Side-chain substitutions in a minibinder against a Bacteroidota pyrophosphokinase

The site on this target, 2-amino-4-hydroxy-6-hydroxymethyldihydropteridine pyrophosphokinase, sets acidic residues, arginines and hydrophobic side chains close together. A binder must accommodate both signs of charge while covering nonpolar surface, much of it on loops. All structures and binding outcomes described here are computed predictions, not measurements.

Target sequence: MEQLYLLLGGNLGDKQKIFTETERQIGLQLGEVVRKSHIYETEPWGFESDDLFWNQAMIVETALPETECLRIIHAIEEEVGRIRSNQQYSSRIIDVDILFYGDHVVNSQELEIPHPRMIGRKFVLVPLSEIASGKIHPVFGKTIAQLLTDCPDPLRVSILETPFVS

Starting 74-residue binder: MMTKEEYVEKLKELVESWDGSGKLSDGDREAIRAAREFSDEELLELYEEIKNSPYSGYLSIVLRELIMKGVIKQ

Predicted structure:
Amino acid sequence: MEQLYLLLGGNLGDKQKIFTETERQIGLQLGEVVRKSHIYETEPWGFESDDLFWNQAMIVETALPETECLRIIHAIEEEVGRIRSNQQYSSRIIDVDILFYGDHVVNSQELEIPHPRMIGRKFVLVPLSEIASGKIHPVFGKTIAQLLTDCPDPLRVSILETPFVS
Amino acid sequence: MMTKEEYVEKLKELVESWDGSGKLSDGDREAIRAAREFSDEELLELYEEIKNSPYSGYLSIVLRELIMKGVIKQ
């Protein structure tokens, strides 16, 4: 068993239903979701975007190797995209990205693990830090918390408040 | 074959074309591969330019190569 670290992202459609269905498919096909972050919103460039991005990090216990996880993830993305009959030509309604697979380092044409852009992006590090702040990056030798502190990305990332506000 | 100046220009284009997705584009993959071809000195110069720029979101690609090559410590 390995711990598979995932980031969900999307900005189109009914994002709550999309993220819920994607989590369900992850649980059925990849393995048990043992932790998940809150959903976070990314403010768009400028004030004119009506479709804020949502990101959520998850930790999945899986018996599947990295390449099989990637194939299954692509199938989940396609299935969730097809369930929404309003597909746009070149857009997807959900992205599922592999951030880590245990402490493995993979550098192939199809797959880069750990994800090569994560430490440069707050929309990745903020949700991941909620559930894995002490995880040590196998290349950088720093915890996720340290990577977030050192991250130069100016993009604002805001926690999504729950529907139940007291 | 890509020069440092061309690499920086590619990073600017990637930032400007970003669609909000965490997925690696073909451009992102090309930037990752190109970073592997730079000398240690070129990577250090790129690091200094990128860390203070609007495209600093790509700093991790250059930093990873510096660490993997042993030019800087983890």

The binder meets the target mainly through a loop spanning its residues 18 to 24 and through its second and fourth helices. Each mutant is compared with the parent sequence, meaning the best design so far. Substituted residues always belong to the binder, and the partners they contact belong to the target.

The first mutant has tyrosine in place of Leu24, a loop residue resting on the target's His115, Pro116 and Arg117, and valine in place of Ser60, which hydrogen-bonds from the fourth helix to the Pro116 backbone and touches Ile119 and Phe140. The pair is predicted to impair binding, and no reliable complex emerges. Tyrosine may be too bulky, and valine cannot supply serine's hydroxyl.

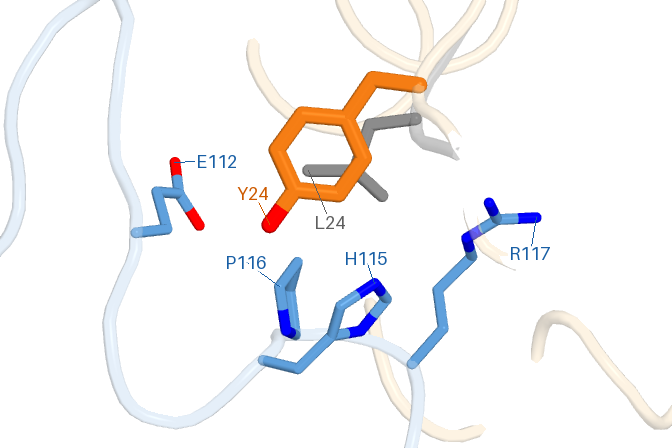
Tyrosine in place of Leu24 near His115, Pro116 and Arg117, with the old side chain gray, the new one orange and target residues blue. In every panel, a dashed line is a polar contact in that particular model; a bond that most other predictions lack is treated as absent in the text.

Mutant 2 puts valine in place of Gly20, which grazes Phe53, and tyrosine in place of Ser21, a hydrogen-bond partner of Asp95. Predicted binding is essentially unchanged. Valine packs on Phe53, and tyrosine reaches Gly9, Gly10, Asn11, Arg92 and Asp95. Loss of the serine's bond and of the binder's Trp18 contact with Phe123 may offset these gains.

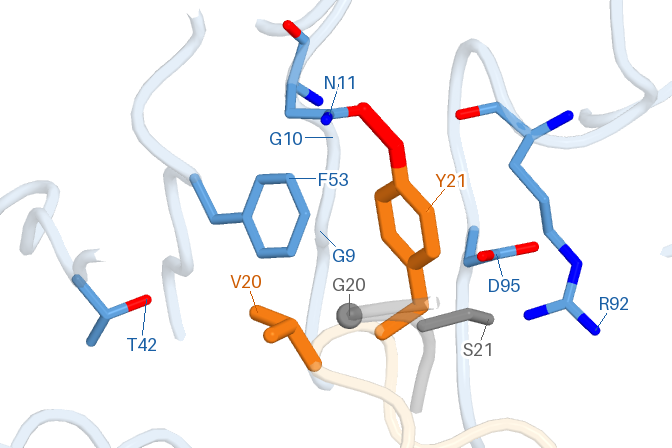
Valine in place of Gly20 and tyrosine in place of Ser21, with Asn11, Phe53, Arg92 and Asp95.

Mutant 3 has leucine in place of Gly22, whose backbone hydrogen-bonds to His115, and lysine in place of Arg36, which forms a salt bridge from the second helix to Glu112. Together they are predicted to improve binding greatly, and this becomes the parent sequence. Leucine keeps the backbone bond and packs against Asp97, His115, Arg117, Phe123 and Val124, while lysine hardly reaches the target. Filling a partly hydrophobic pocket is the likely benefit, although neither substitution is tested alone.

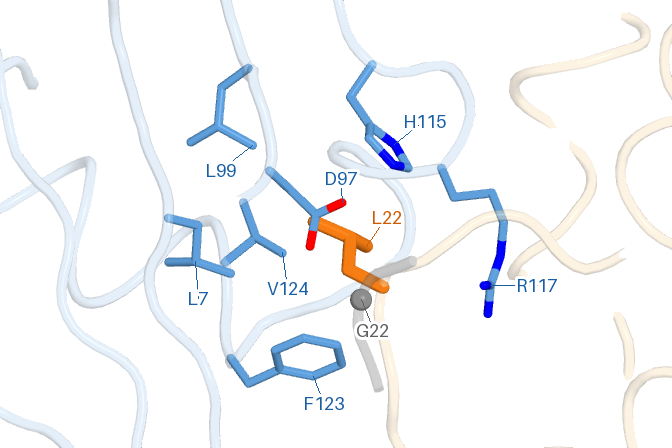
Leucine in place of Gly22, among Asp97, His115, Arg117, Phe123 and Val124.

In mutant 4, lysine stands in place of the newly packed Leu22, and aspartate in place of Ser60, beside Pro116 and Ile119. The prediction is severely impaired binding. Lysine touches only Phe53 and Phe123 and loses the His115 bond, while aspartate trades the Pro116 bond for a salt bridge with Arg117. A charged side chain probably suits the pocket poorly.

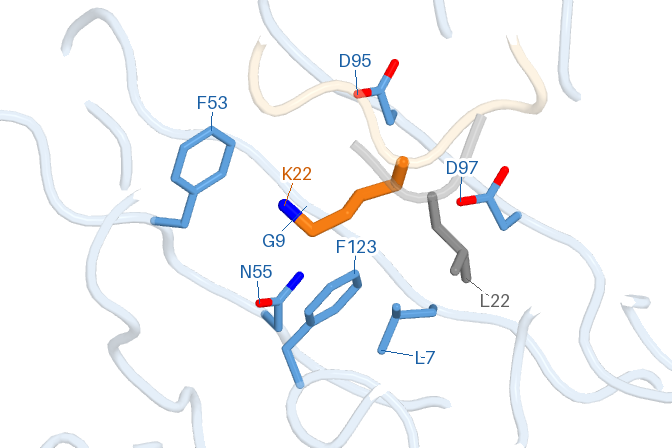
Lysine in place of Leu22, with Phe53, Asp97 and Phe123.

Mutant 5 carries glutamate in place of Lys23, which forms salt bridges with Glu77 and Asp97, and aspartate in place of Arg64, which binds Asn107 and Glu112 from the fourth helix. These reversals are predicted to impair binding sharply, leaving the docking uncertain. Both would point acids at acids, so repulsion is a plausible cause.

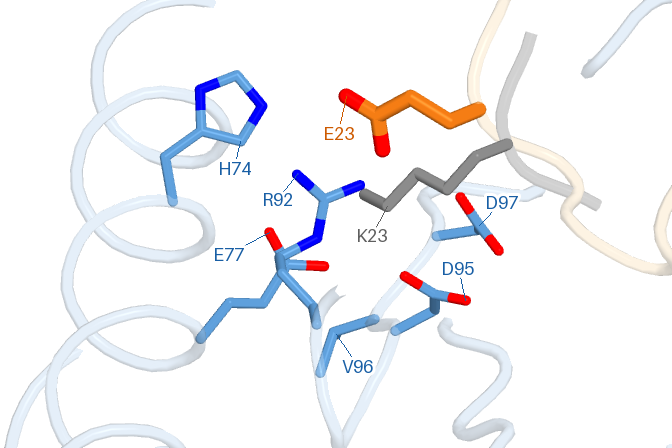
Glutamate in place of Lys23, near Glu77, Asp95 and Asp97.

Mutant 6 uses threonine in place of Asp19, a loop residue skimming Phe53, and histidine in place of Ile32, which lies against Pro116 from the second helix. Modelled binding is strongly impaired. Threonine's backbone bonds to Arg121 and histidine still touches Pro116, but the binder loses Trp18 packing on Phe123 and an Arg29 bond to the Gln109 backbone. These contacts do not readily explain so large a decline.

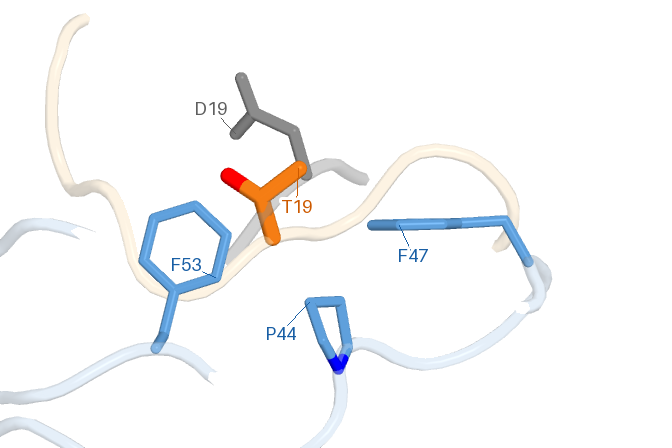
Threonine in place of Asp19 near Pro44, Phe47 and Phe53, with the old binder overlaid on the new pose.

Mutant 7 has valine in place of Ile67, which packs from the fourth helix on Val139 and Phe140, and arginine in place of the terminal Gln74, which bonds to the Pro138 and Val139 backbones and lies along Val139 to Gly141. The combination is predicted to impair binding. Valine retains both partners, but arginine keeps only the Pro138 bond and Phe140 contact, suggesting a looser hold on this target loop.

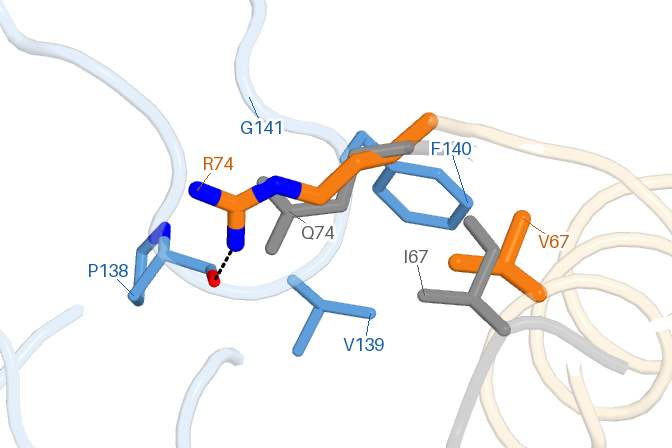
Valine in place of Ile67 and arginine in place of Gln74, beside Pro138 to Gly141.

Mutant 8 introduces isoleucine in place of Asp28, the second helix's salt-bridge partner for Arg117, and alanine in place of Lys36, at the fringe of Asn107 and Glu112. A large impairment of binding is predicted, with no dependable pose. Since the lysine makes so little contact, the missing salt bridge is the likelier cause.

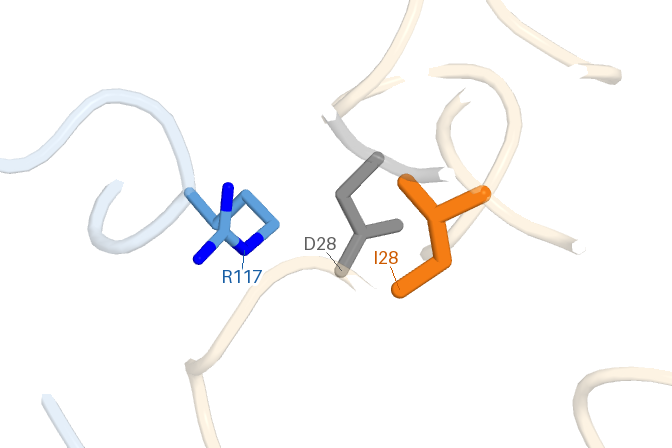
Isoleucine in place of Asp28, near Arg117.

Mutant 9 combines isoleucine in place of Leu22, in the pocket by Phe123 and Val124, with glutamate in place of Ile32, against Pro116. This is predicted to impair binding severely, and the binder cannot be placed with confidence. Putting a charge against a nonpolar proline ring, near Glu112, may be costly.

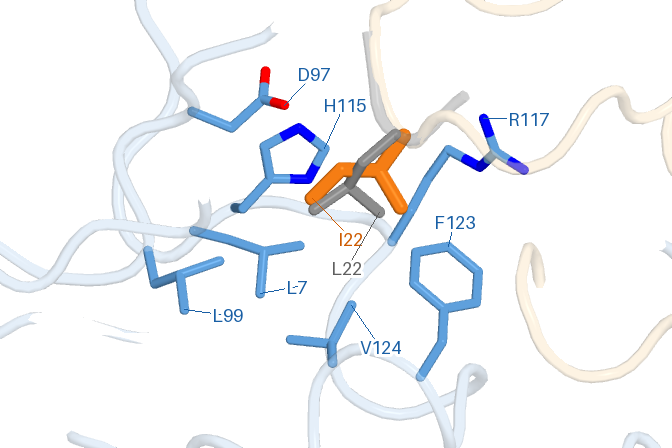
Isoleucine in place of Leu22, with Leu7, His115, Phe123 and Val124.

Mutant 10 has arginine in place of Lys23, which pairs with Glu77 and Asp97, and proline in place of Gly57, a fourth-helix residue just brushing Gly120 and Arg121. The two are predicted to improve binding, and both enter the parent sequence. Arginine adds a salt bridge to Asp95, despite approaching the like-charged Arg92, and proline packs on Arg121. The broad guanidinium group probably spans the acidic cluster better, though proline may also contribute.

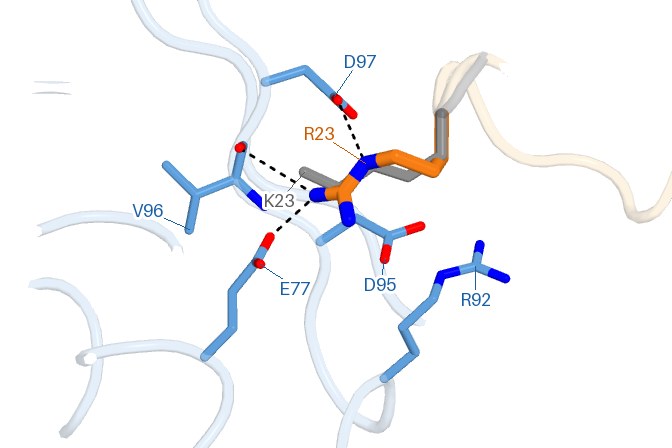
Arginine in place of Lys23, with Glu77, Arg92, Asp95 and Asp97.

Mutant 11 again puts isoleucine in place of the pocket residue Leu22, now with arginine in place of Ser56, which lies at the edge of contact with Pro152. Predicted binding improves, giving a new parent sequence. Isoleucine keeps leucine's packing partners and adds Arg121, though a backbone bond to Arg117 disappears. Arginine packs on Pro152 and bonds to its backbone. Either substitution could account for the gain, but the tolerance of isoleucine implicates Glu32 in mutant 9.

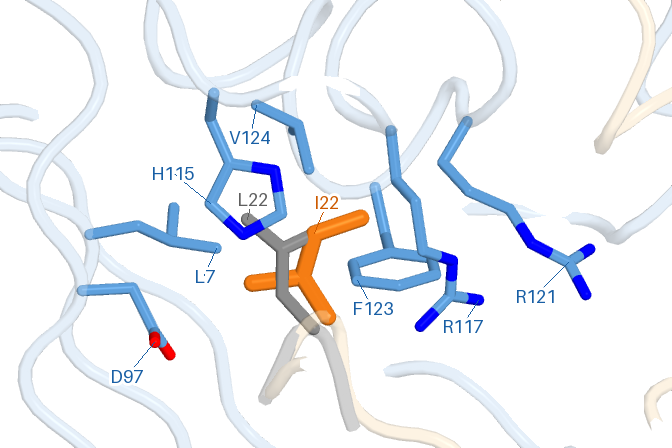
Isoleucine in place of Leu22, among Leu7, His115, Arg121, Phe123 and Val124.

Mutant 12 carries tyrosine in place of Arg23, which bridges three target acids, and glutamate in place of Gln74, which lies along Pro138 to Gly141. The modelled effect is impaired binding. Tyrosine touches Arg92 and bonds to Arg117 through its backbone, while glutamate leaves the loop contacts for Lys142. One new salt bridge apparently cannot replace what is lost.

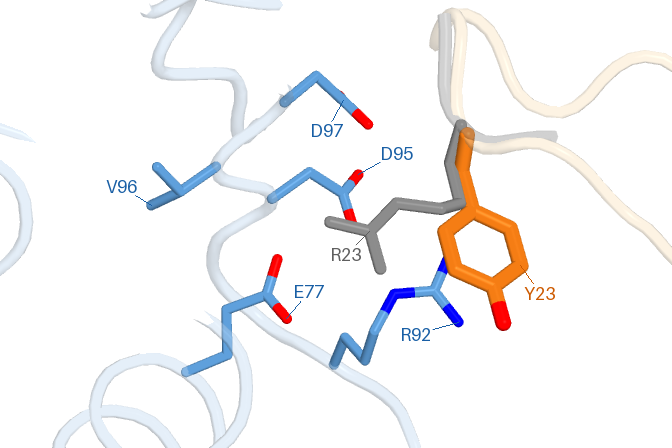
Tyrosine in place of Arg23, near Glu77, Arg92, Asp95 and Asp97.

Mutant 13 has lysine in place of both Arg56, against Pro152, and Arg64, the partner of Asn107 and Glu112. These leave predicted binding about the same, and the parent sequence stands. Lys64 preserves both interactions, and Lys56 still packs on Pro152 without bonding to its backbone. That bond therefore seems dispensable.

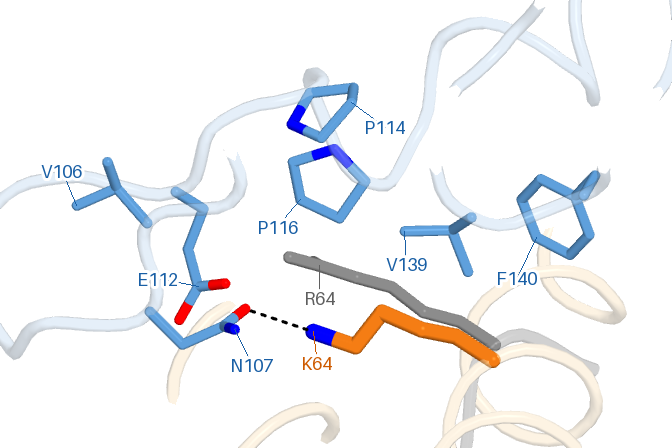
Lysine in place of Arg64, with Asn107 and Glu112.

Mutant 14 pairs leucine in place of Asp28, which binds Arg117, with lysine in place of Arg56, beside Pro152. Binding is predicted to be greatly impaired, and no trustworthy arrangement is found. Because mutant 13 tolerates Lys56, suspicion falls on leaving Arg117 without an acidic partner, as in mutant 8.

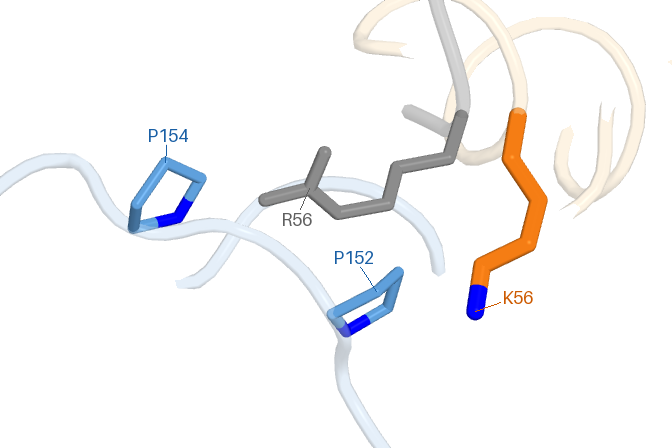
Lysine in place of Arg56 near Pro152 and Pro154, with the mutant overlaid on the earlier design's pose.

Mutant 15 sets tyrosine in place of Pro57, which rests on Arg121, and aspartate in place of Ser60, which bonds to the Pro116 backbone. Little changes in predicted binding, so neither is kept. Tyrosine covers Gly120 and Arg121, and aspartate bonds to the Gly120 backbone and forms a salt bridge with Arg117, while the binder's Asp28 loses its own. One acid seems to relieve the other. The tolerance of Asp60 also points to Lys22 as the main liability in mutant 4.

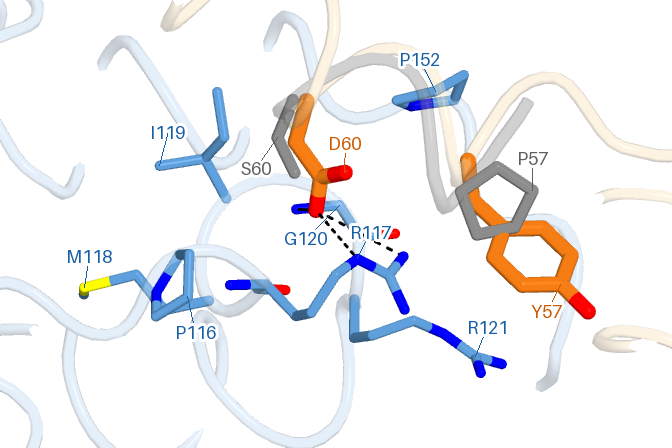
Tyrosine in place of Pro57 and aspartate in place of Ser60, with Arg117, Gly120 and Arg121.

Mutant 16 has glycine in place of Ile22, which fills the pocket by Phe123, and tryptophan in place of Arg64, which binds Asn107 and Glu112. The substitutions are predicted to impair binding substantially. Glycine retains only the His115 backbone bond, and tryptophan exchanges polar interactions for packing on Pro114, Pro116, Val139 and Phe140. The emptied pocket and lost salt bridges, including that of the binder's Asp28, probably outweigh this packing.

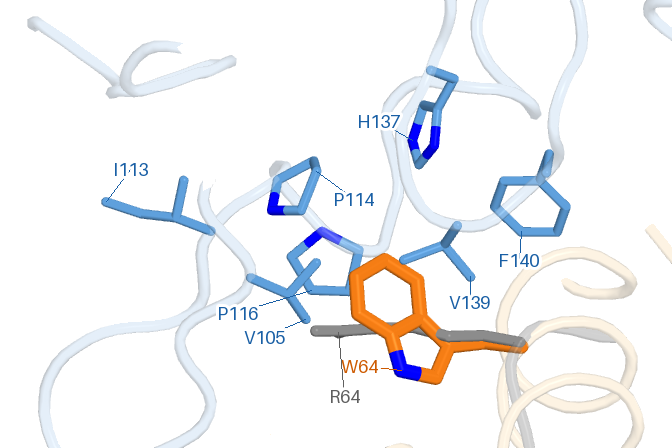
Tryptophan in place of Arg64, with Pro114, Pro116, Val139 and Phe140.

The best design overall is mutant 11, which carries Ile22, Arg23, Lys36, Arg56 and Pro57. It has a confidently modelled interface and is predicted to bind far better than the starting binder.

Final binder sequence: MMTKEEYVEKLKELVESWDGSIRLSDGDREAIRAAKEFSDEELLELYEEIKNSPYRPYLSIVLRELIMKGVIKQ

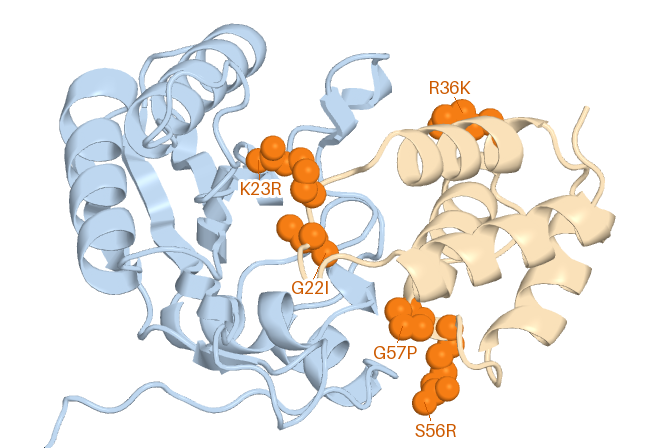
The final complex, with the target pale blue, the binder pale orange and side chains that differ from the start as orange spheres.

The predictions favor leucine or isoleucine at binder position 22, filling the pocket by the target's Phe123 and Val124, and a cation, probably best arginine, at 23 facing Glu77, Asp95 and Asp97. They also favor an acid for Arg117, normally Asp28, and arginine or lysine at 64 for Asn107 and Glu112. Around these, the favored designs keep Leu24 and Ile32 on Pro116, Ile67 and Gln74 on the loop containing Phe140, and a long basic side chain at 56 on Pro152. Although they come from paired substitutions, the results argue against glycine or lysine at 22, acids at 23 or 64, histidine or glutamate at 32, and hydrophobic replacements for Asp28.